The chemical problem at this site was its mixed surface: two helices and the short loop between them put acidic, basic and nonpolar side chains close together, beside exposed backbone. The target was a plasmid stabilisation system protein from Bacteroidales, possibly a single domain of it, and the binder was an antibody Fv.

Target sequence: MLSIKWSNRAVKEKSDILRYWVKRNGTETYSEKIEAETDKAINLIVENRLIGEKVKNRDNVRRLTVMHDYAIYYTVIKNNLYILSFWDNRQDPERLEL

Starting design: VH: EVQLVESGGALVQPGRSLRLSCAASGFTFSTSSLHWVRQAPGKGLEWVSGISQRYGYIGYADSVKGRFTISRDNAKNSLYLQVNSLRAEDTALYYCVKIQRRGPFGSNDFARLEYWGQGTLVTVSS VL: DIVMTQFPLSLPVTPGEPASISCRSSQSLSYDGDTQFLDWYLQKPGQSPQLLIYLASNRASGVPDRFSGSGSGTDFTLKISRVEAEDVGVYYCMQSKKGYTFGQGTRLEIK

Predicted structure:
């Protein structure tokens, strides 16, 4: 079984997105939905490490879309699944630094 | 089991202040999201304020902004609502409410006001 | 602000017969068309509100299967297939997409 490791960057990126939606909506409901869909996506990766698309010019890095607005960038090394970024797809992709 | 016990409601004159308390047990308080919902006598339910440690958020209904302050004390497992500049329309039973925690296997059944206390009555009368 | 409107406001019912309560929102209660941020509560006489249905159609723990919820977008319905005496009280819908807003309540009574 893979051990799931979140980078400090990915934790902060996801936290910022979740907090944005709670502040904007005045409720936790959409942020709870984002978290639930993220957990599902991670479970899919655990079941099939190659499910995400290869990231151009990044060896051993893949991305999987979450709710079409977000993406998980990840790598698997030994028995660890590393979450490298939780990315808002509406941002300029050239700003993504893996 | 989840328990929420409110206190601090009283009969007060307009313009005065009260501090409502909610003693909590049966769950991890420090990471929980907690809310105040009120019900005027013979009327419906109105959300008043919420605090989300998980998302770093404090919110207020427009009708109470600037007059009410929500806070929590993790050491005492207690939620508070400081209610200032009270008006007749603030007369209500004030409930402490906890949001249900998300299920362990990615369930989409979160974000609901599932656990309610018995309420504490605030009466504002001139 | 999202306005929630319930119909009817008063619902006298003969025991054993079905009951239906409607809730309409001024805006869609979904971001993605599939998750509906609409819950139903029952407040029995002298009690705190209790959750019946969450996310439009899911029964809360311990809620009998005679209660069901349906709907999407702006139109939602709570149905009780066979009303029992213990079902007396005020039913509230609540949206949680933007803020928390309750409907005005539907009082269900045995006639």
């Amino acid at each position: 079984m893979l051990s799931i490791k979140w980078s400090n960057r990915a934790v902060k990126e996801k936290s910022d997105i979740l907090r944005y939606w709670v502040k904007r909506n005045g409720t936790e409901t959409y942020s709870e939905k984002i978290e639930a869909e993220t957990d599902k996506a991670i479970n899919l990766i655990v079941e099939n490490r190659l499910i995400g698309e290869k990231v151009k010019n990044r060896d051993n890095v893949r991305r999987l879309t979450v709710m079409h607005d977000y993406a998980i960038y990840y790598t698997v090394i030994k028995n660890n699944l590393y979450i490298l970024s939780f990315w808002d797809n509406r941002q300029d992709p050239e700003r993504l630094e893996l | 089991e989840v328990q929420l016990v409110e206190s601090g409601g009283a009969l007060v004159q307009p313009g005065r202040s009260l501090r409502l308390s909610c003693a909590a047990s049966g769950f991890t308080f420090s990471t929980s999201s907690l809310h105040w919902v009120r019900q005027a006598p013979g009327k419906g339910l109105e959300w008043v304020s919420g605090i989300s440690q998980r998302y770093g958020y404090i919110g207020y209904a427009d009708s109470v902004k600037g007059r009410f302050t929500i806070s929590r004390d993790n050491a005492k497992n207690s939620l508070y609502l400081q209610v200032n500049s009270l008006r007749a329309e603030d007369t209500a039973l004030y409930y402490c409410v906890k949001i249900q925690r998300r299920g362990p296997f990615g369930s989409n059944d979160f974000a609901r006001l599932e656990y309610w206390g018995q309420g504490t009555l605030v009466t504002v009368s001139s | 602000d999202i306005v929630m409107t319930q119909f009817p406001l008063s619902l006298p019912v003969t025991p054993g017969e079905p009951a239906s309560i409607s809730c309409r929102s001024s805006q869609s209660l979904s971001y993605d068309g599939d998750t509906q941020f609409l819950d139903w509560y029952l407040q029995k006489p002298g009690q705190s509100p209790q959750l019946l249905i969450y996310l439009a159609s899911n029964r809360a723990s311990g809620v009998p299967d005679r209660f069901s919820g349906s709907g999407s977008g702006t139109d939602f319905t709570l149905k009780i297939s066979r009303v029992e005496a213990e079902d007396v009280g005020v039913y509230y819908c609540m949206q949680s997409k933007k803020g928390y807003t309750f409907g005005q309540g539907t009082r269900l009574e045995i006639k």

Every structure and outcome here was a computed prediction, with nothing measured at the bench. H: and L: mark the binder's heavy and light chains, each numbered sequentially, and unprefixed residues belong to the target. Each design was built on the best so far, called the reference, and compared with it.

The H:Arg54 to Lys variant, set against the starting design, was predicted to be a stronger binder. Both side chains at this CDR-H2 position formed salt bridges with Glu32 and Glu35, so the charge pairing survived. Nearby, H:Tyr55 lost its hydrogen bond to Glu35 and its packing with Glu32, while L:Phe37 gained Tyr30. These shifts did not clearly explain the improvement. This design became the reference.

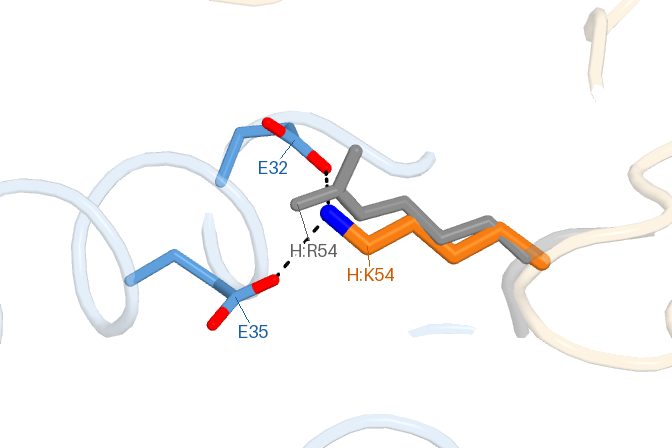
H:Arg54 to Lys beside Glu32 and Glu35, with the old side chain gray, the new one orange and target residues blue. Dashes in these pictures mark polar contacts in a single prediction; a bond that most other predictions lack is treated as absent in the text.

For H:Phe105 to Tyr with L:Gly99 to Leu, the predicted binding outlook was neutral. H:Phe105 had only grazed Asn43, and tyrosine found no lasting partner. In CDR-L3, leucine kept the glycine's backbone hydrogen bond with Asn25 and added contact with Gly26. A bond between backbones can survive a new side chain, which may explain the tolerance. Neither swap was kept.

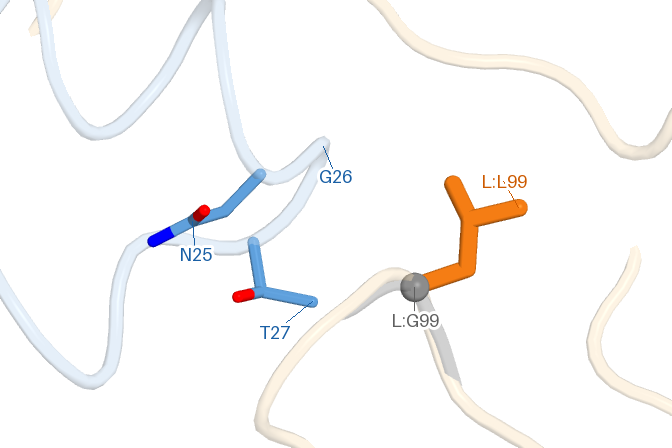
L:Gly99 to Leu with Asn25, Gly26 and Thr27.

The model suggested that L:Lys97 to Ile with L:Lys98 to Asp left affinity lower than before. The backbone of L:Lys97 had hydrogen-bonded to Thr27, whereas isoleucine only brushed the target loop. Position 98 was marginal with either residue. The lost bond, or the shift toward negative charge near an acidic surface, could have been responsible. Both lysines stayed.

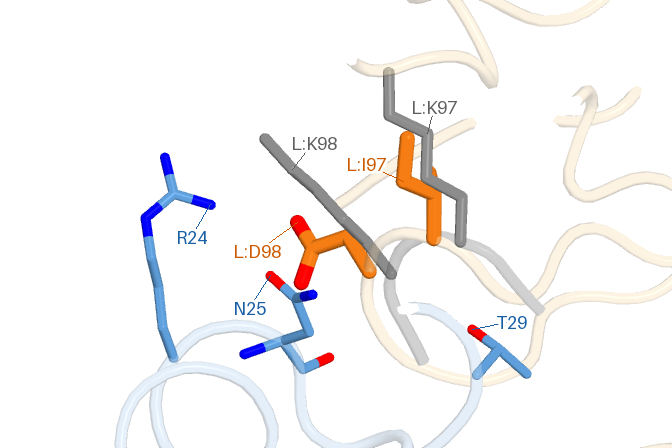
L:Lys97 to Ile and L:Lys98 to Asp near Arg24, Asn25 and Thr29.

A design carrying H:Phe110 to Leu and H:Ala111 to Ser was predicted to bind about as well as the reference. In CDR-H3, the phenylalanine had lain against Glu32, Lys33 and Ala36, and the alanine against Glu32. Neither replacement held a steady contact, which suggested that this packing contributed little. The reference was unchanged.

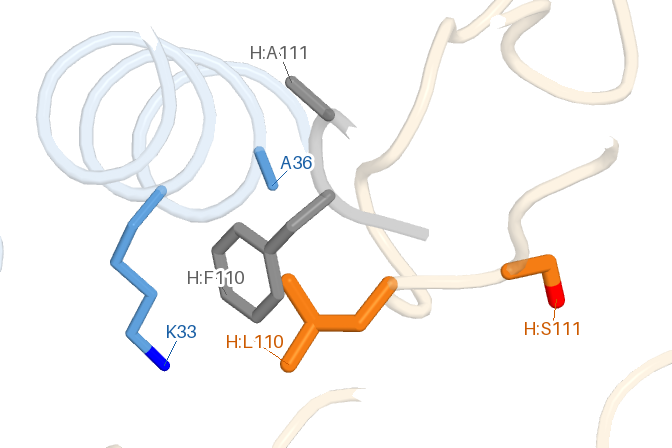
H:Phe110 to Leu and H:Ala111 to Ser near Lys33 and Ala36, with the old binder laid onto the new pose.

With H:Arg102 to Ile and L:Tyr100 to Leu, the computed outlook was strongly negative. The arginine had reached from CDR-H3 to form salt bridges with Glu32, Glu35 and Asp39, and the tyrosine had rested against Thr27. The variant could not be placed reliably, so its contacts were unknown. Isoleucine cannot pair with carboxylates, a plausible cost, but losing the ring may also have mattered. Both swaps were dropped.

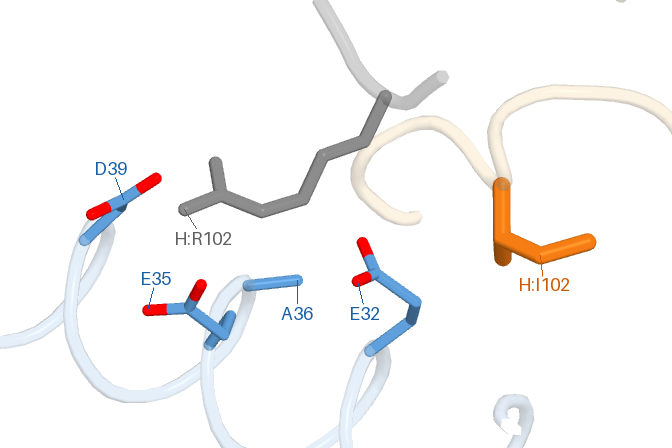
H:Arg102 to Ile near Glu32, Glu35, Ala36 and Asp39, with the variant laid onto the earlier pose.

Swapping L:Gly99 to Ser and L:Tyr100 to Asn lowered the modelled affinity. Serine preserved the backbone bond with Asn25, but asparagine scarcely reached Thr27. Since position 99 had already tolerated leucine, the missing aromatic ring was the likelier cause, though it was not isolated. The reference stood.

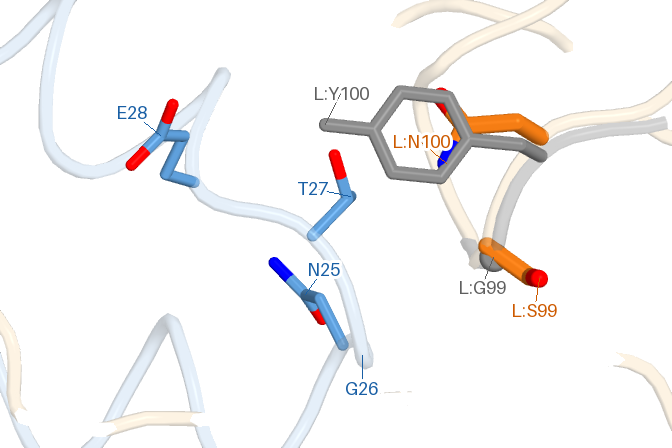
L:Gly99 to Ser and L:Tyr100 to Asn beside Asn25, Gly26, Thr27 and Glu28.

The variant combining H:Tyr55 to His, L:Phe37 to Met and L:Tyr100 to Arg was predicted to be a much weaker binder. H:Tyr55 had nestled among Leu18, Val22, Glu28 and Ser31, hydrogen-bonding to Glu32 and through backbone to Arg19. L:Phe37 had covered Thr29, Tyr30 and Lys33, and L:Tyr100 had covered Thr27. No trustworthy pose emerged. Disturbing so much aromatic packing probably hurt, but no single swap could be blamed, and none was retained.

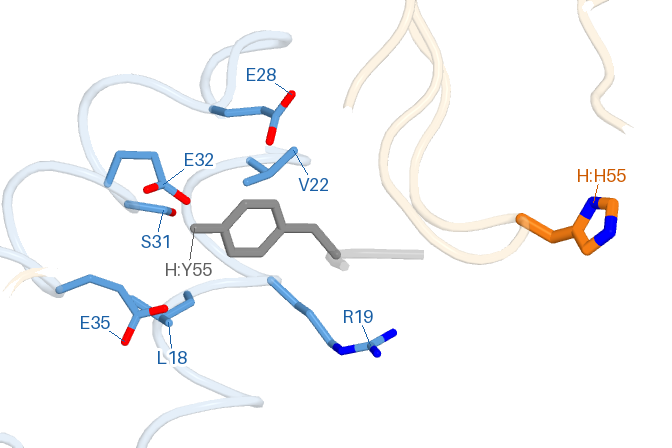
H:Tyr55 to His among Leu18, Arg19, Val22, Glu28, Ser31, Glu32 and Glu35, with the variant laid onto the earlier pose.

The binding forecast for H:Ile99 to Val with H:Ala111 to Thr was neutral. Isoleucine had just reached Glu28, and the shorter valine lost that touch. Threonine leaned on Glu28 where alanine had leaned on Glu32. One modest contact appeared to replace another, and the swaps were set aside.

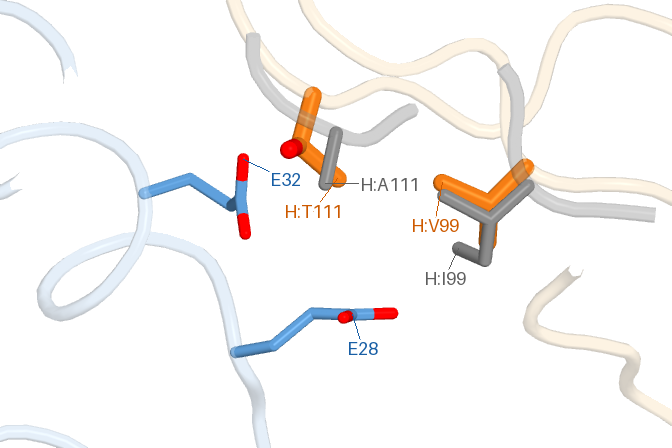
H:Ile99 to Val and H:Ala111 to Thr near Glu28 and Glu32.

The model suggested that H:Ser52 to Ile with H:Phe110 to Leu raised affinity. In CDR-H2, serine had touched Glu28, and the larger isoleucine spanned both Thr27 and Glu28. Leucine again gave up the phenylalanine's contacts. Elsewhere, H:Arg101 gained a salt bridge with Glu28, while H:Ser33 and L:Lys97 lost hydrogen bonds. H:Leu110 had appeared in a neutral design, so fuller packing at position 52 was the more plausible source, although it was never tested alone. Both swaps entered the reference.

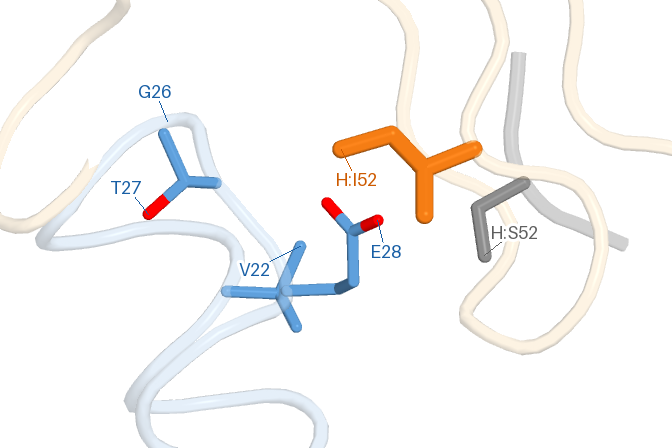
H:Ser52 to Ile with Val22, Gly26, Thr27 and Glu28.

Set against this reference, the design with H:Ile99 to Lys, L:Phe37 to Tyr and L:Ser96 to Asp was predicted to bind more strongly. Where isoleucine had hardly met Glu28, lysine lay along it and formed a salt bridge, displacing H:Arg101 as its partner. H:Ser33 also regained its hydrogen bond to Glu28. L:Tyr37 kept Thr29 but lost Tyr30, and L:Asp96 retained the serine's backbone bonds to Thr27 and Thr29. The new charge pair made chemical sense, but this comparison could not divide the credit. All three swaps were carried forward.

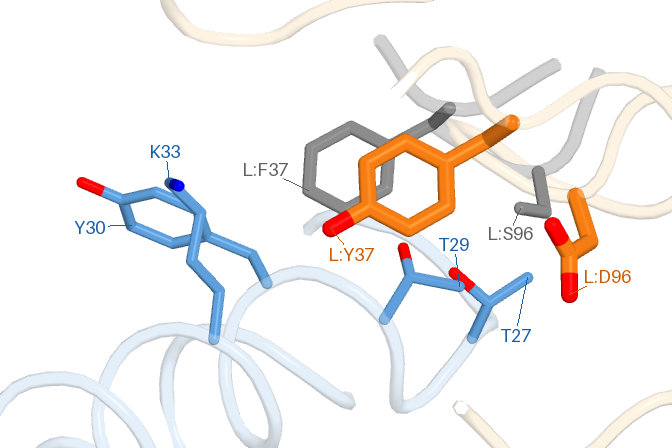
L:Ser96 to Asp and L:Phe37 to Tyr near Thr27, Thr29, Tyr30 and Lys33.

For H:Ala111 to Ser with L:Asp32 to Asn, the predicted outlook was unchanged. Serine hydrogen-bonded to Glu32 through side chain and backbone, where alanine had by now lost contact. In CDR-L1, the uncharged asparagine gave up the salt bridge with Lys33, and H:Lys54 and H:Tyr55 also lost bonds to Glu32. Gains and losses may have cancelled. Neither swap was adopted.

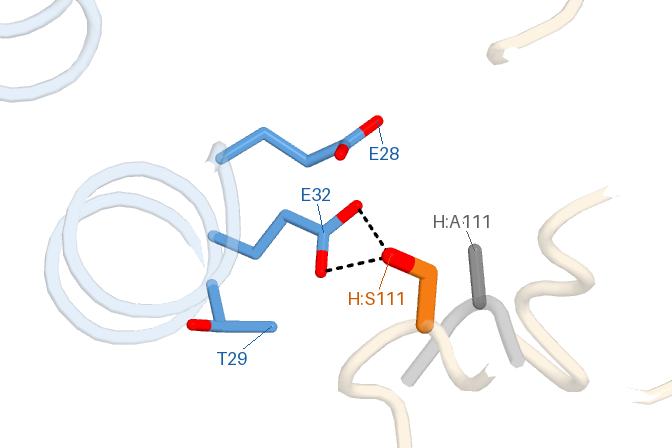
H:Ala111 to Ser beside Glu28, Thr29 and Glu32.

L:Tyr31 to Phe left the modelled affinity where it was. The CDR-L1 tyrosine had sat against Tyr30, and phenylalanine kept that contact while also meeting Thr29 and Lys33. The hydroxyl seemed dispensable, and the added contacts brought no evident benefit. Tyrosine remained.

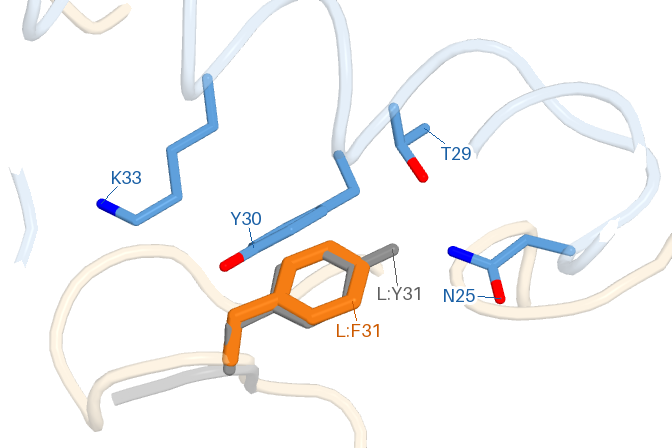
L:Tyr31 to Phe with Asn25, Thr29, Tyr30 and Lys33.

The H:Ser33 to His, H:Ile52 to Tyr and L:Tyr37 to Asp variant was expected to be a far weaker binder. In CDR-H1, histidine traded the serine's hydrogen bond to Glu28 for packing there and a bond to Glu32. H:Tyr52 left Thr27 for Val22 and the Gly26 backbone while staying on Glu28, and H:Tyr57 lost Gly26. L:Asp37 still touched Thr29. The contacts alone did not explain so large a drop; crowding around Glu28 or a poorly placed carboxylate were possibilities. The swaps were discarded.

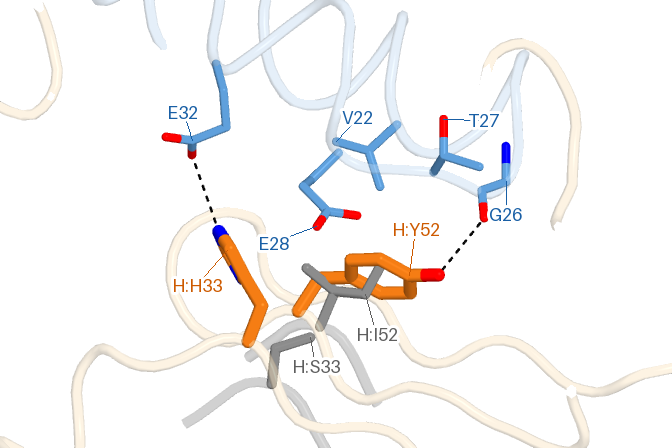
H:Ser33 to His and H:Ile52 to Tyr with Val22, Gly26, Thr27, Glu28 and Glu32.

With L:Tyr31 to Asn, L:Asp96 to Tyr and L:Tyr100 to Ser, the binding forecast was sharply negative. Asparagine only skimmed Tyr30, which the ring had covered. L:Tyr96 kept the backbone bond to Thr27 but merely rested against Thr29. Serine lost most of the contact with Thr27, along with the hydrogen bond that L:Tyr100 made to Glu28 in the reference. The light chain's hold appeared to loosen at several points, and the reference was kept.

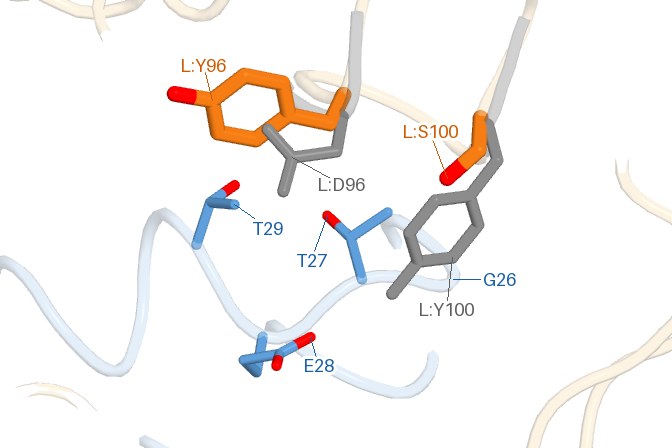
L:Asp96 to Tyr and L:Tyr100 to Ser beside Gly26, Thr27, Glu28 and Thr29.

The model suggested that H:Gly56 to Tyr with L:Tyr100 to His left affinity about level. The new CDR-H2 tyrosine settled against Arg19, which glycine had only approached. Histidine lost the bond to Glu28 but stayed on Thr27. Unlike the earlier replacements at position 100, it kept an aromatic ring, which may have sufficed, though H:Tyr56 could have masked a cost. Neither swap was taken up.

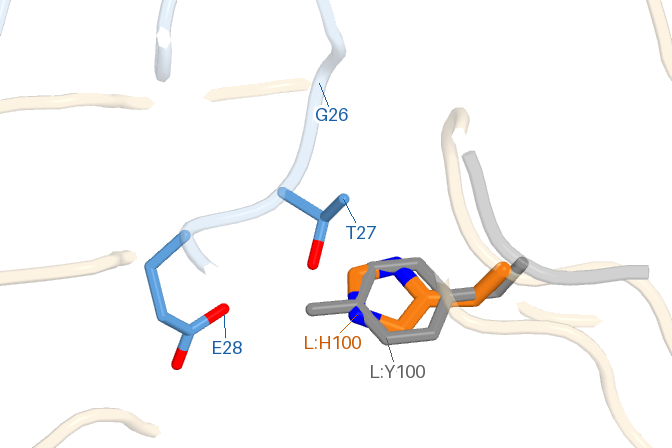
L:Tyr100 to His with Gly26, Thr27 and Glu28.

The L:Asp96 to Ser variant, which restored the original residue, was predicted to bind much more weakly than the reference. Both residues made the same backbone bonds to Thr27 and Thr29, so direct contacts did not explain it. Farther off, H:Ser33 lost its bond to Glu28, and H:Lys54 and H:Tyr55 lost theirs to Glu32, despite new bonds to Glu35 and Asp39. Aspartate may have helped to position the heavy chain, perhaps by balancing the charge of H:Lys99. This lone swap showed that it mattered in this background, and it stayed.

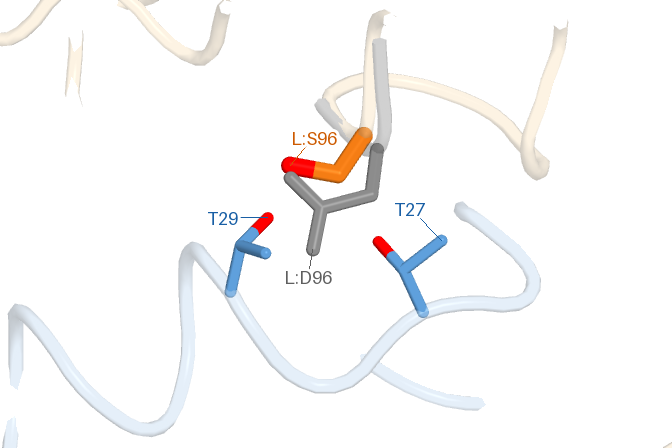
L:Asp96 to Ser beside Thr27 and Thr29.

The best design overall carried H:Ile52, H:Lys54, H:Lys99, H:Leu110, L:Tyr37 and L:Asp96. Its interface was modelled with confidence, and it was predicted to bind far better than the start.

Final design: VH: EVQLVESGGALVQPGRSLRLSCAASGFTFSTSSLHWVRQAPGKGLEWVSGIIQKYGYIGYADSVKGRFTISRDNAKNSLYLQVNSLRAEDTALYYCVKKQRRGPFGSNDLARLEYWGQGTLVTVSS VL: DIVMTQFPLSLPVTPGEPASISCRSSQSLSYDGDTQYLDWYLQKPGQSPQLLIYLASNRASGVPDRFSGSGSGTDFTLKISRVEAEDVGVYYCMQDKKGYTFGQGTRLEIK

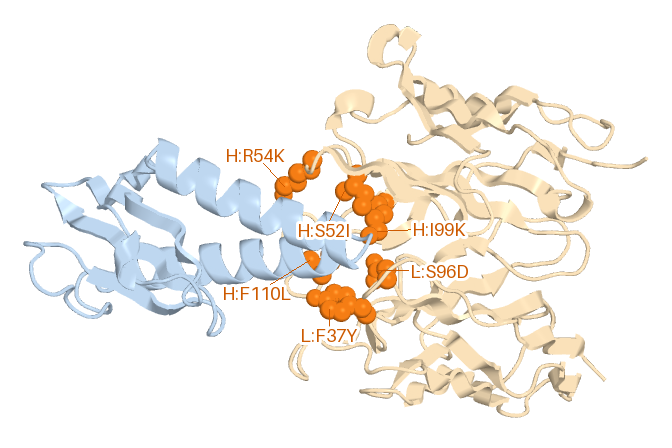
The final complex, with the target pale blue, the binder pale orange and side chains that differ from the start as orange spheres.

The predictions favored positive charge facing the target's acidic helix, with H:Lys54 at Glu32 and Glu35 and H:Lys99 at Glu28. Beside Glu28, they favored a small hydroxyl at H:33 and a branched aliphatic side chain at H:52. Aromatic rings covered the rest: H:Tyr55 and H:Tyr57 around Val22, L:31 at Tyr30, L:37 at Thr29 and L:100 at Thr27. CDR-L3 held Asn25, Thr27 and Thr29 through backbone bonds, with aspartate preferred at L:96. Only H:Lys54 and L:Asp96 had their benefit isolated, so the other preferences were inferences from combined swaps and contacts.

Positions H:105, H:110 and H:111 appeared tolerant, and extra contacts did not reliably raise predicted affinity. The predictions disfavored designs that removed H:Arg102 or the CDR-L3 lysines, put bulky rings at both H:33 and H:52, or replaced the interface aromatics with nonaromatic side chains.